# Mutating a nanobody against a KTSC domain protein

The target was a KTSC domain-containing protein from Gracilibacillus: MMKTTTFNRQLWELNSFDSISYDKEKKLLCIYFFNGITLEFHSISEEIIFQFILETNKEGFIEERLKTTFPFHEVTCPSSVHLNM

The starting binder was a 121-residue nanobody: EVQLVESGGGTVQPGGSLRLSCEVSGTITDEDLLGWDRQAPGKQRELVATIANFGFTFYADSVKGRFAISRDKDKNTVYLEMNNLKPEDTAVYYCDVIRFSRRRKRFETSWGQGTQVTVSS

In silico complex, binder last:
Amino acid sequence: MMKTTTFNRQLWELNSFDSISYDKEKKLLCIYFFNGITLEFHSISEEIIFQFILETNKEGFIEERLKTTFPFHEVTCPSSVHLNM
Amino acid sequence: EVQLVESGGGTVQPGGSLRLSCEVSGTITDEDLLGWDRQAPGKQRELVATIANFGFTFYADSVKGRFAISRDKDKNTVYLEMNNLKPEDTAVYYCDVIRFSRRRKRFETSWGQGTQVTVSS
């Protein structure tokens, strides 16, 4: 089951995102950027999520650890608006 | 500001079970991590289990499948169910709260007084 959380923007000094979703069974991490892009990372273990939660530079972790180590897809997210047509 | 009171420690035989409880007082936010550390004599304190926002749980490899962490938000209490205990689980167990300090730009941990768990034949 996909579970979603929002980080405190001011606490973590976030400029590009504040929300993520994680599905433990699918090992799927989604990161929802303010510009409308979603990155979907695959093969994300619970250990990696724990490291991300504790990371003080979360945007750096995305760029330097997640994008370099795990397969991911870029998705543009107007689809919920799309479905209400 | 946060106070932690552990209970439930004791002595058991190998293969036995214990349930630790930690009553948390004070303000806890969704950004705080709650968990359990342990320290055996002559060893460094090590993380045992953590429960975070959105219900995420993490366990040290040495306890996976044997220990279970849970939280009762209504009672503001954190539990550690310990099953199939082994002599190497002998340690003082500490409840902890891990909180990010914006001013110091680092995580800071608050611990309780600890409760002794002894696994011996």

Residues are numbered sequentially along each chain, not by an antibody scheme. All structures and effects described here are unverified predictions from a model, not measurements.

The site had two neighboring parts. One was a largely hydrophobic helical face (target E46, E47, I49, F50, I53 and L54), flanked by a strand carrying K3 to T5. The binder met it with L33 in CDR1, framework L47, and T50, F54, F56 and F58 in CDR2. The other comprised target N8, Q10, L11, W12 and T56, approached by the binder's E31 in CDR1 and F100, R102 and F107 in CDR3.

## F107I

F107I was predicted to improve binding greatly. In CDR3, the phenylalanine had touched target W12, L54 and T56, whereas isoleucine touched only L54. Elsewhere, binder F54 gained target T4 and binder I98 gained target L54. The smaller side chain may have let its neighbors settle closer. This variant became the current lead.

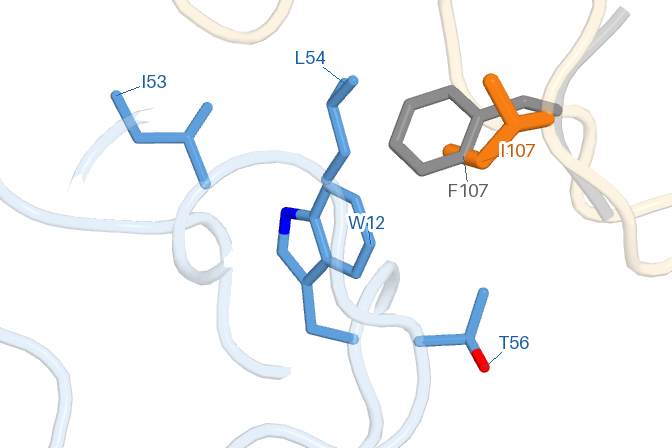
F107I beside target W12, L54 and T56, with the old side chain gray, the new one orange and the target blue. In every panel, a dashed line is a polar contact in that particular model; only those that persist from model to model count as bonds in the text.

## F100Y + R102K

Predicted affinity was higher with F100Y + R102K. Tyrosine kept the ring's contacts with target L11, W12 and T56. Lysine, like arginine, lay against target L11, but added a hydrogen bond to the backbone of target Q10. That bond may have helped, though neither mutation was tested alone. Both were carried forward.

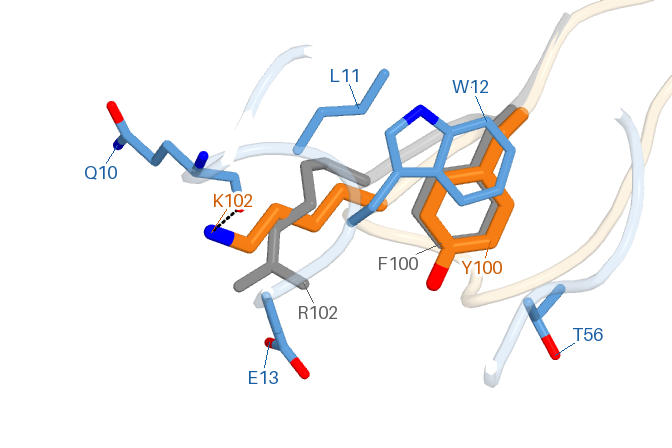
F100Y + R102K near target Q10, L11, W12 and T56.

## G55L + Y100D

G55L + Y100D was computed to be strongly unfavorable, and the binder had no reliable placement. Previously, the backbone of G55 in CDR2 had hydrogen-bonded to target K3, and Y100 had covered target L11, W12 and T56. Restricting a flexible glycine or putting charge on a hydrophobic patch could each have been responsible.

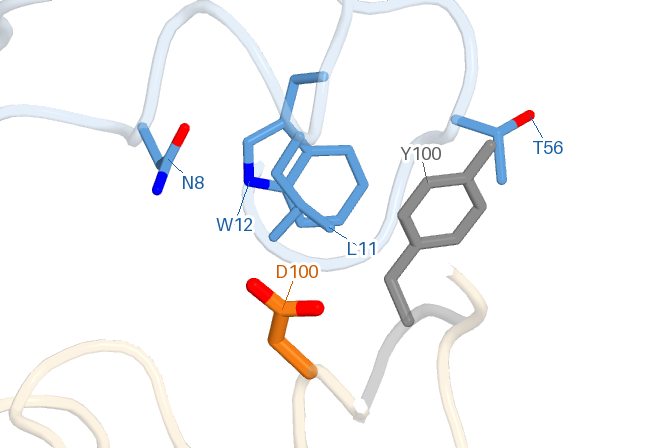
Y100D, overlaid on the earlier design's pose, near target L11, W12 and T56.

## T50Y

With T50Y, predicted binding was reduced. Both side chains touched only target F50, so the contacts did not explain the loss, although the larger ring may have been hard to accommodate.

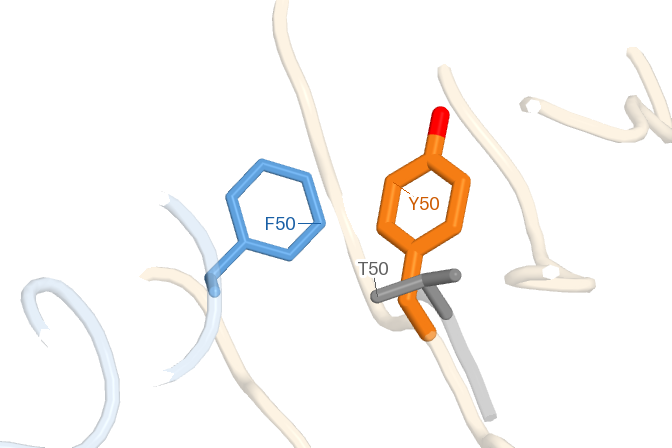
T50Y beside target F50.

## F54V

The F54V variant was predicted to bind far more weakly. The CDR2 ring had spanned target K3, T4, T5 and I53, while valine reached only T5. Binder F56 also traded target E46 and F50 for K3, and binder K102 gained packing against target Q10. Valine was probably too short to bridge strand and helix.

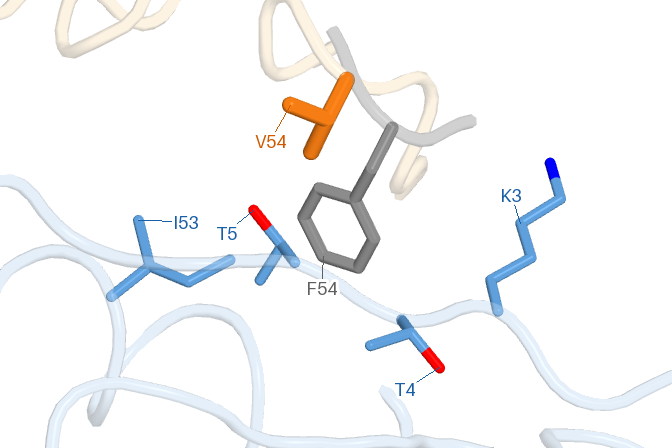
F54V near target K3, T4, T5 and I53.

## Y100R

Y100R was predicted to impair binding severely. Arginine kept tyrosine's three partners, adding a hydrogen bond to the target L11 backbone and a salt bridge to target E13, while binder I107 gained target W12. However, binder K102 lost its bond to target Q10, binder F54 lost target K3, and binder F56 lost target E46. These scattered losses may have outweighed the gains.

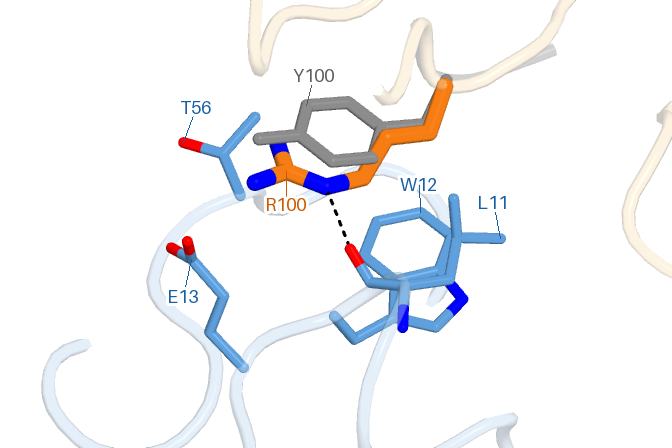
Y100R near target L11, W12, E13 and T56.

## E31L

E31L was computed to be highly unfavorable, leaving no dependable model of the complex. The CDR1 glutamate had touched target N8 and L11 and hydrogen-bonded to W12 and the N8 backbone. Leucine's side chain cannot accept hydrogen bonds, which suggested that this position was a polar anchor.

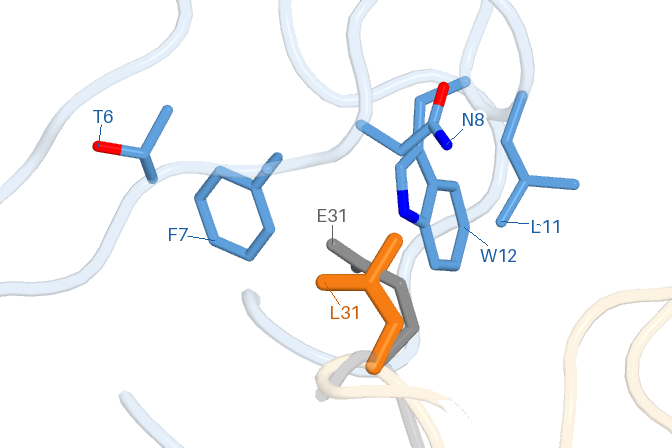
E31L near target N8, L11 and W12.

## E31D

Predicted binding was improved by E31D. Aspartate preserved both hydrogen bonds and added packing against target W12, which binder I107 now also touched. A carboxylate on a shorter side chain plausibly allowed a snugger fit. The current lead now included D31.

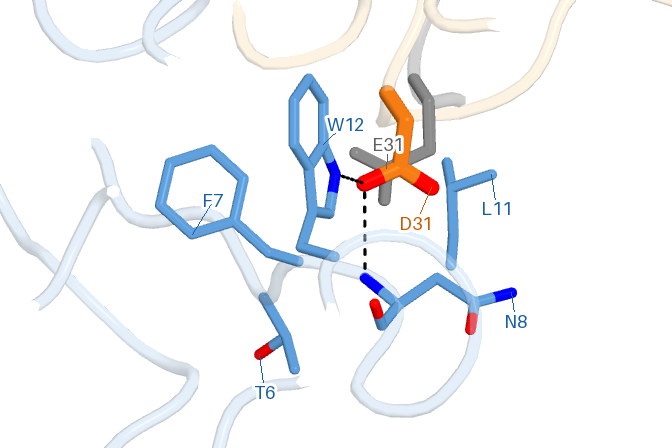
E31D near target N8, L11 and W12.

## Y100R with D31 present

When Y100R was added to this lead, predicted binding was essentially unchanged. Arginine again kept tyrosine's partners and bonded to the target L11 backbone, and binder K102 again lost its bond to target Q10. There was no salt bridge this time, but the CDR2 contacts survived. Arginine's cost thus seemed to depend on its surroundings. Y100 was retained.

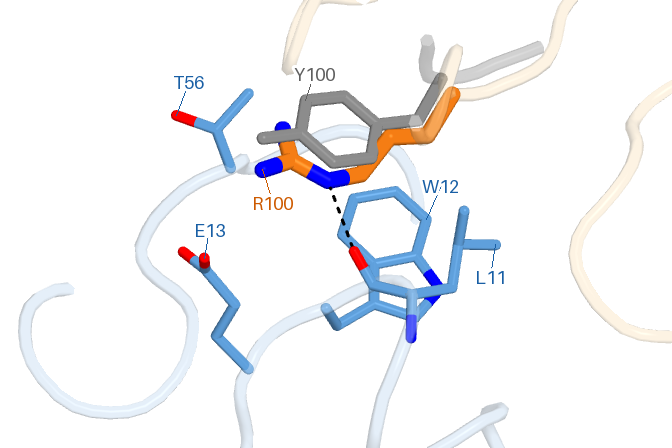
Y100R near target L11, W12, E13 and T56.

## D31G + G55D

Predicted affinity was much lower with D31G + G55D. Glycine kept no stable hold on target N8, L11 or W12, and binder K105 lost a salt bridge to target E13. D55 replaced the backbone hydrogen bond to target K3 with a salt bridge. Losing the CDR1 anchor was a plausible cause, but the two effects were not separated.

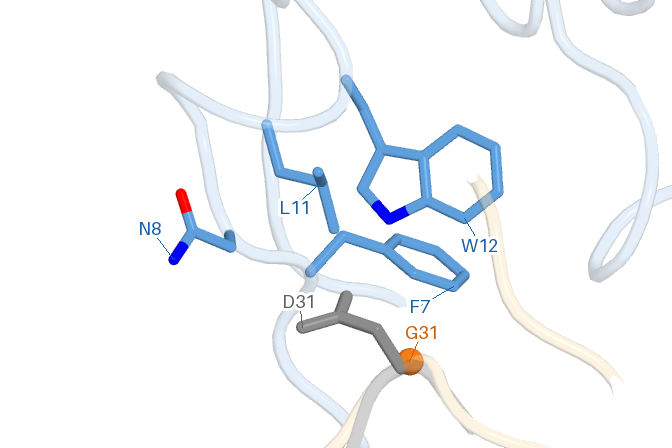
D31G near target N8, L11 and W12.

## T50N + F54A

T50N + F54A was predicted to impair binding markedly. Asparagine still touched target F50, but alanine kept only target T5 of the ring's four partners. Binder F56 exchanged target E46 and F50 for K3 and T5. The pattern resembled F54V, although N50 may also have contributed.

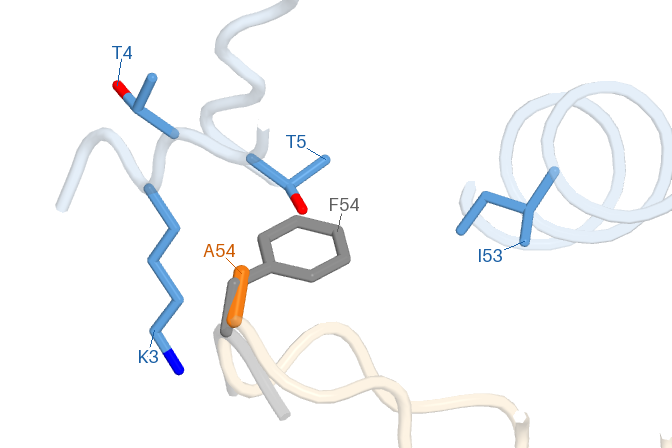
F54A near target K3, T4, T5 and I53.

## F54Y + F58W

The F54Y + F58W variant was predicted to bind much more weakly. Y54 kept target T5 and I53 but lost K3 and T4. W58 stayed on target F50 and hydrogen-bonded to E47, but no longer packed against E46 or E47. Binder D31 lost packing with target W12, and binder F56 lost target Y22. Either enlarged ring could have disturbed the fit.

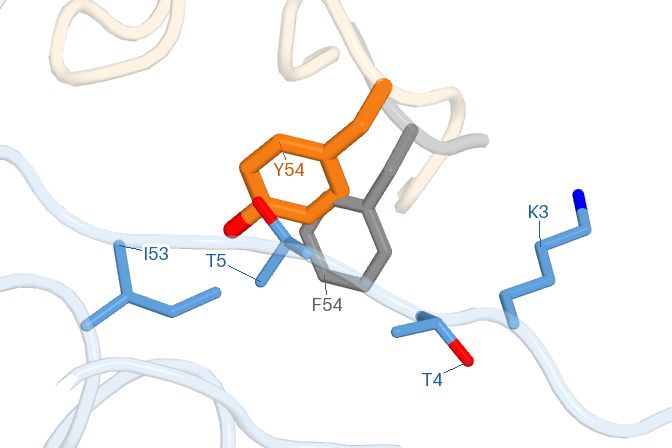
F54Y near target K3, T4, T5 and I53.

## Y100I

Predicted binding was sharply reduced by Y100I. Isoleucine retained target L11 and W12 but lost T56, which phenylalanine, tyrosine and arginine had all reached. Hydrophobicity alone was apparently insufficient without length.

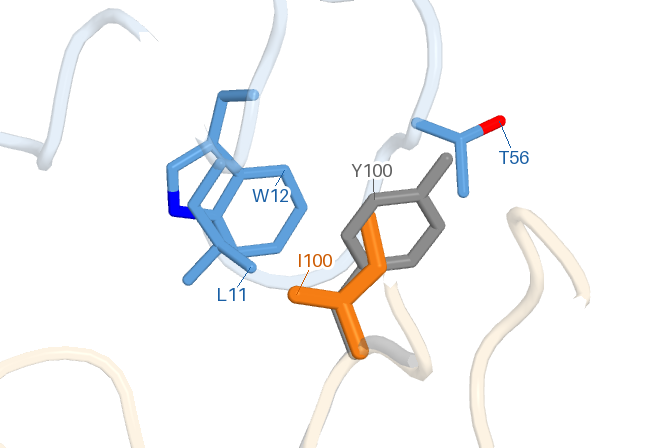
Y100I near target L11, W12 and T56.

## F54H + K102P

F54H + K102P was computed to be very unfavorable. Histidine, smaller and more polar than phenylalanine, held only target T5. Proline kept target L11 but lost E13 and the bond to Q10. Binder D31 and I107 both lost packing with target W12. Both parts of the site suffered, so neither mutation could be singled out.

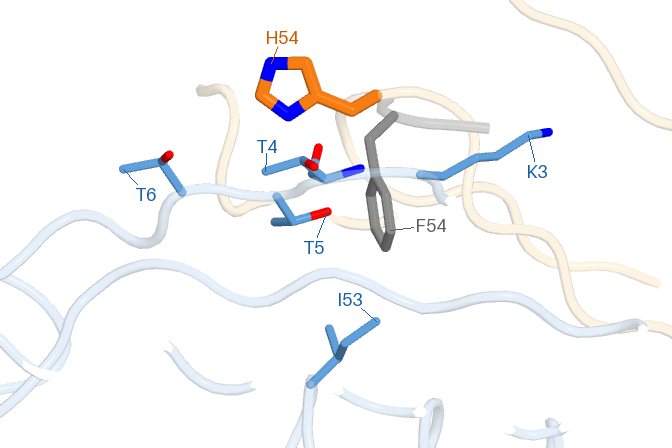
F54H near target K3, T4, T5 and I53.

## F56M

With F56M, predicted affinity was far lower. The CDR2 phenylalanine had nestled among target Y22, E46, I49, F50 and I53. Methionine lost I53, and binder L47 lost target F50. A flexible chain probably filled this space less well than a flat ring.

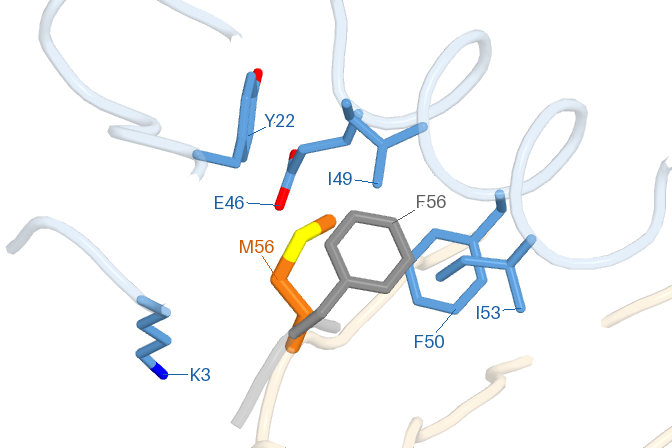
F56M among target Y22, E46, I49, F50 and I53.

## F56Y

F56Y was predicted to impair binding substantially. Tyrosine kept four of the ring's partners and hydrogen-bonded to the target E46 backbone, but lost target Y22. Making room for the hydroxyl may have cost more than the bond repaid.

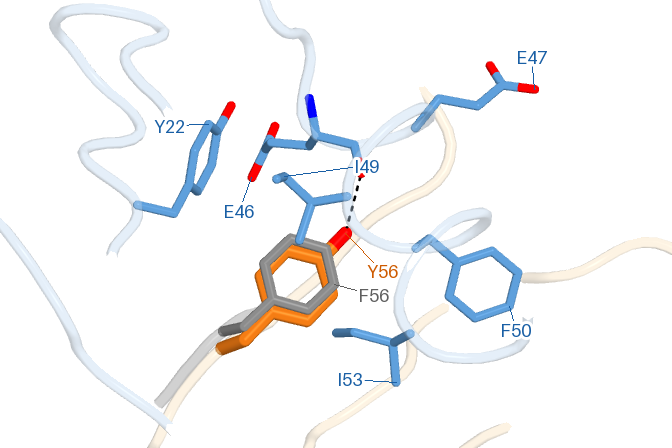
F56Y among target Y22, E46, I49, F50 and I53.

## L33D + I107M

L33D + I107M was computed to be strongly unfavorable, and the binding orientation became uncertain. L33 had rested on target F50, I53 and L54, and I107 on target W12, L54 and T56. Burying aspartate against the hydrophobic helix was the likelier problem on chemical grounds, but methionine's share remained unknown.

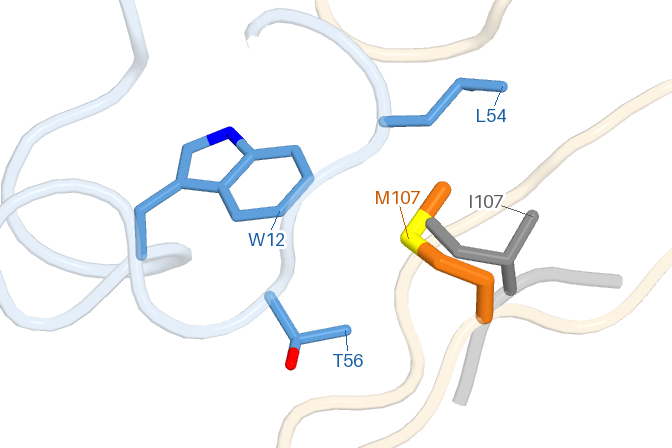
I107M near target W12, L54 and T56.

## Y100D

The Y100D variant was predicted to bind far more weakly, with no trustworthy bound arrangement. A short, charged side chain was probably a poor substitute for a ring covering target L11, W12 and T56. This mutation alone could therefore account for the G55L + Y100D result, leaving the effect of G55L unresolved.

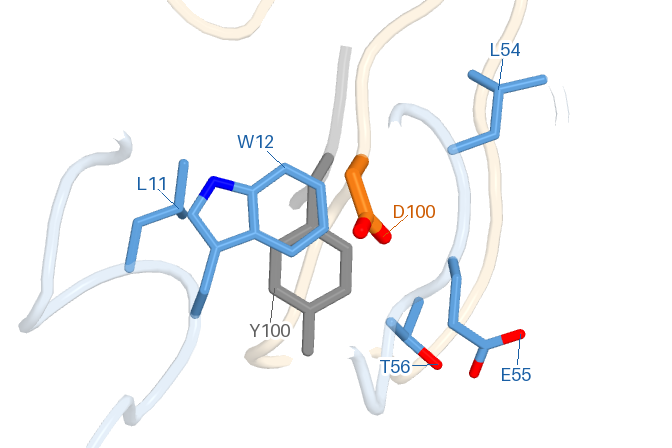
Y100D near target L11, W12 and T56.

## The final design

The best design carried E31D + F100Y + R102K + F107I. It was predicted to bind far more tightly than the starting nanobody, through a confidently modelled interface.

Its sequence was: EVQLVESGGGTVQPGGSLRLSCEVSGTITDDDLLGWDRQAPGKQRELVATIANFGFTFYADSVKGRFAISRDKDKNTVYLEMNNLKPEDTAVYYCDVIRYSKRRKRIETSWGQGTQVTVSS

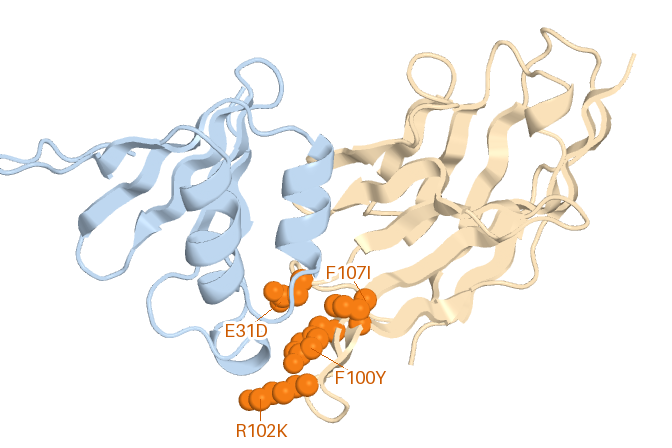
The final complex, with the target pale blue, the binder pale orange and the mutated side chains as orange spheres.

## What this target wants from a binder

Along the helix and strand, the predictions favored phenylalanine at binder 54, bridging target K3 to T5 with I53, and at binder 56, between target Y22 and the helix. Binder L33, L47, F58 and T50 (preferred to tyrosine) completed the cover over target F50, and binder G55 bonded to target K3.

Around target L11 and W12, they favored a short hydrogen-bond acceptor, aspartate, at binder 31 and isoleucine over phenylalanine at 107. Binder 100 needed enough length to reach target T56, with tyrosine more dependable than arginine. It was paired with lysine at 102, which bonded to the target Q10 backbone.

The predictions argued against leucine at binder 31, short side chains at 54 or 100, and methionine or tyrosine at 56. They also gave reason to distrust a new hydrogen bond or salt bridge gained at the expense of existing packing.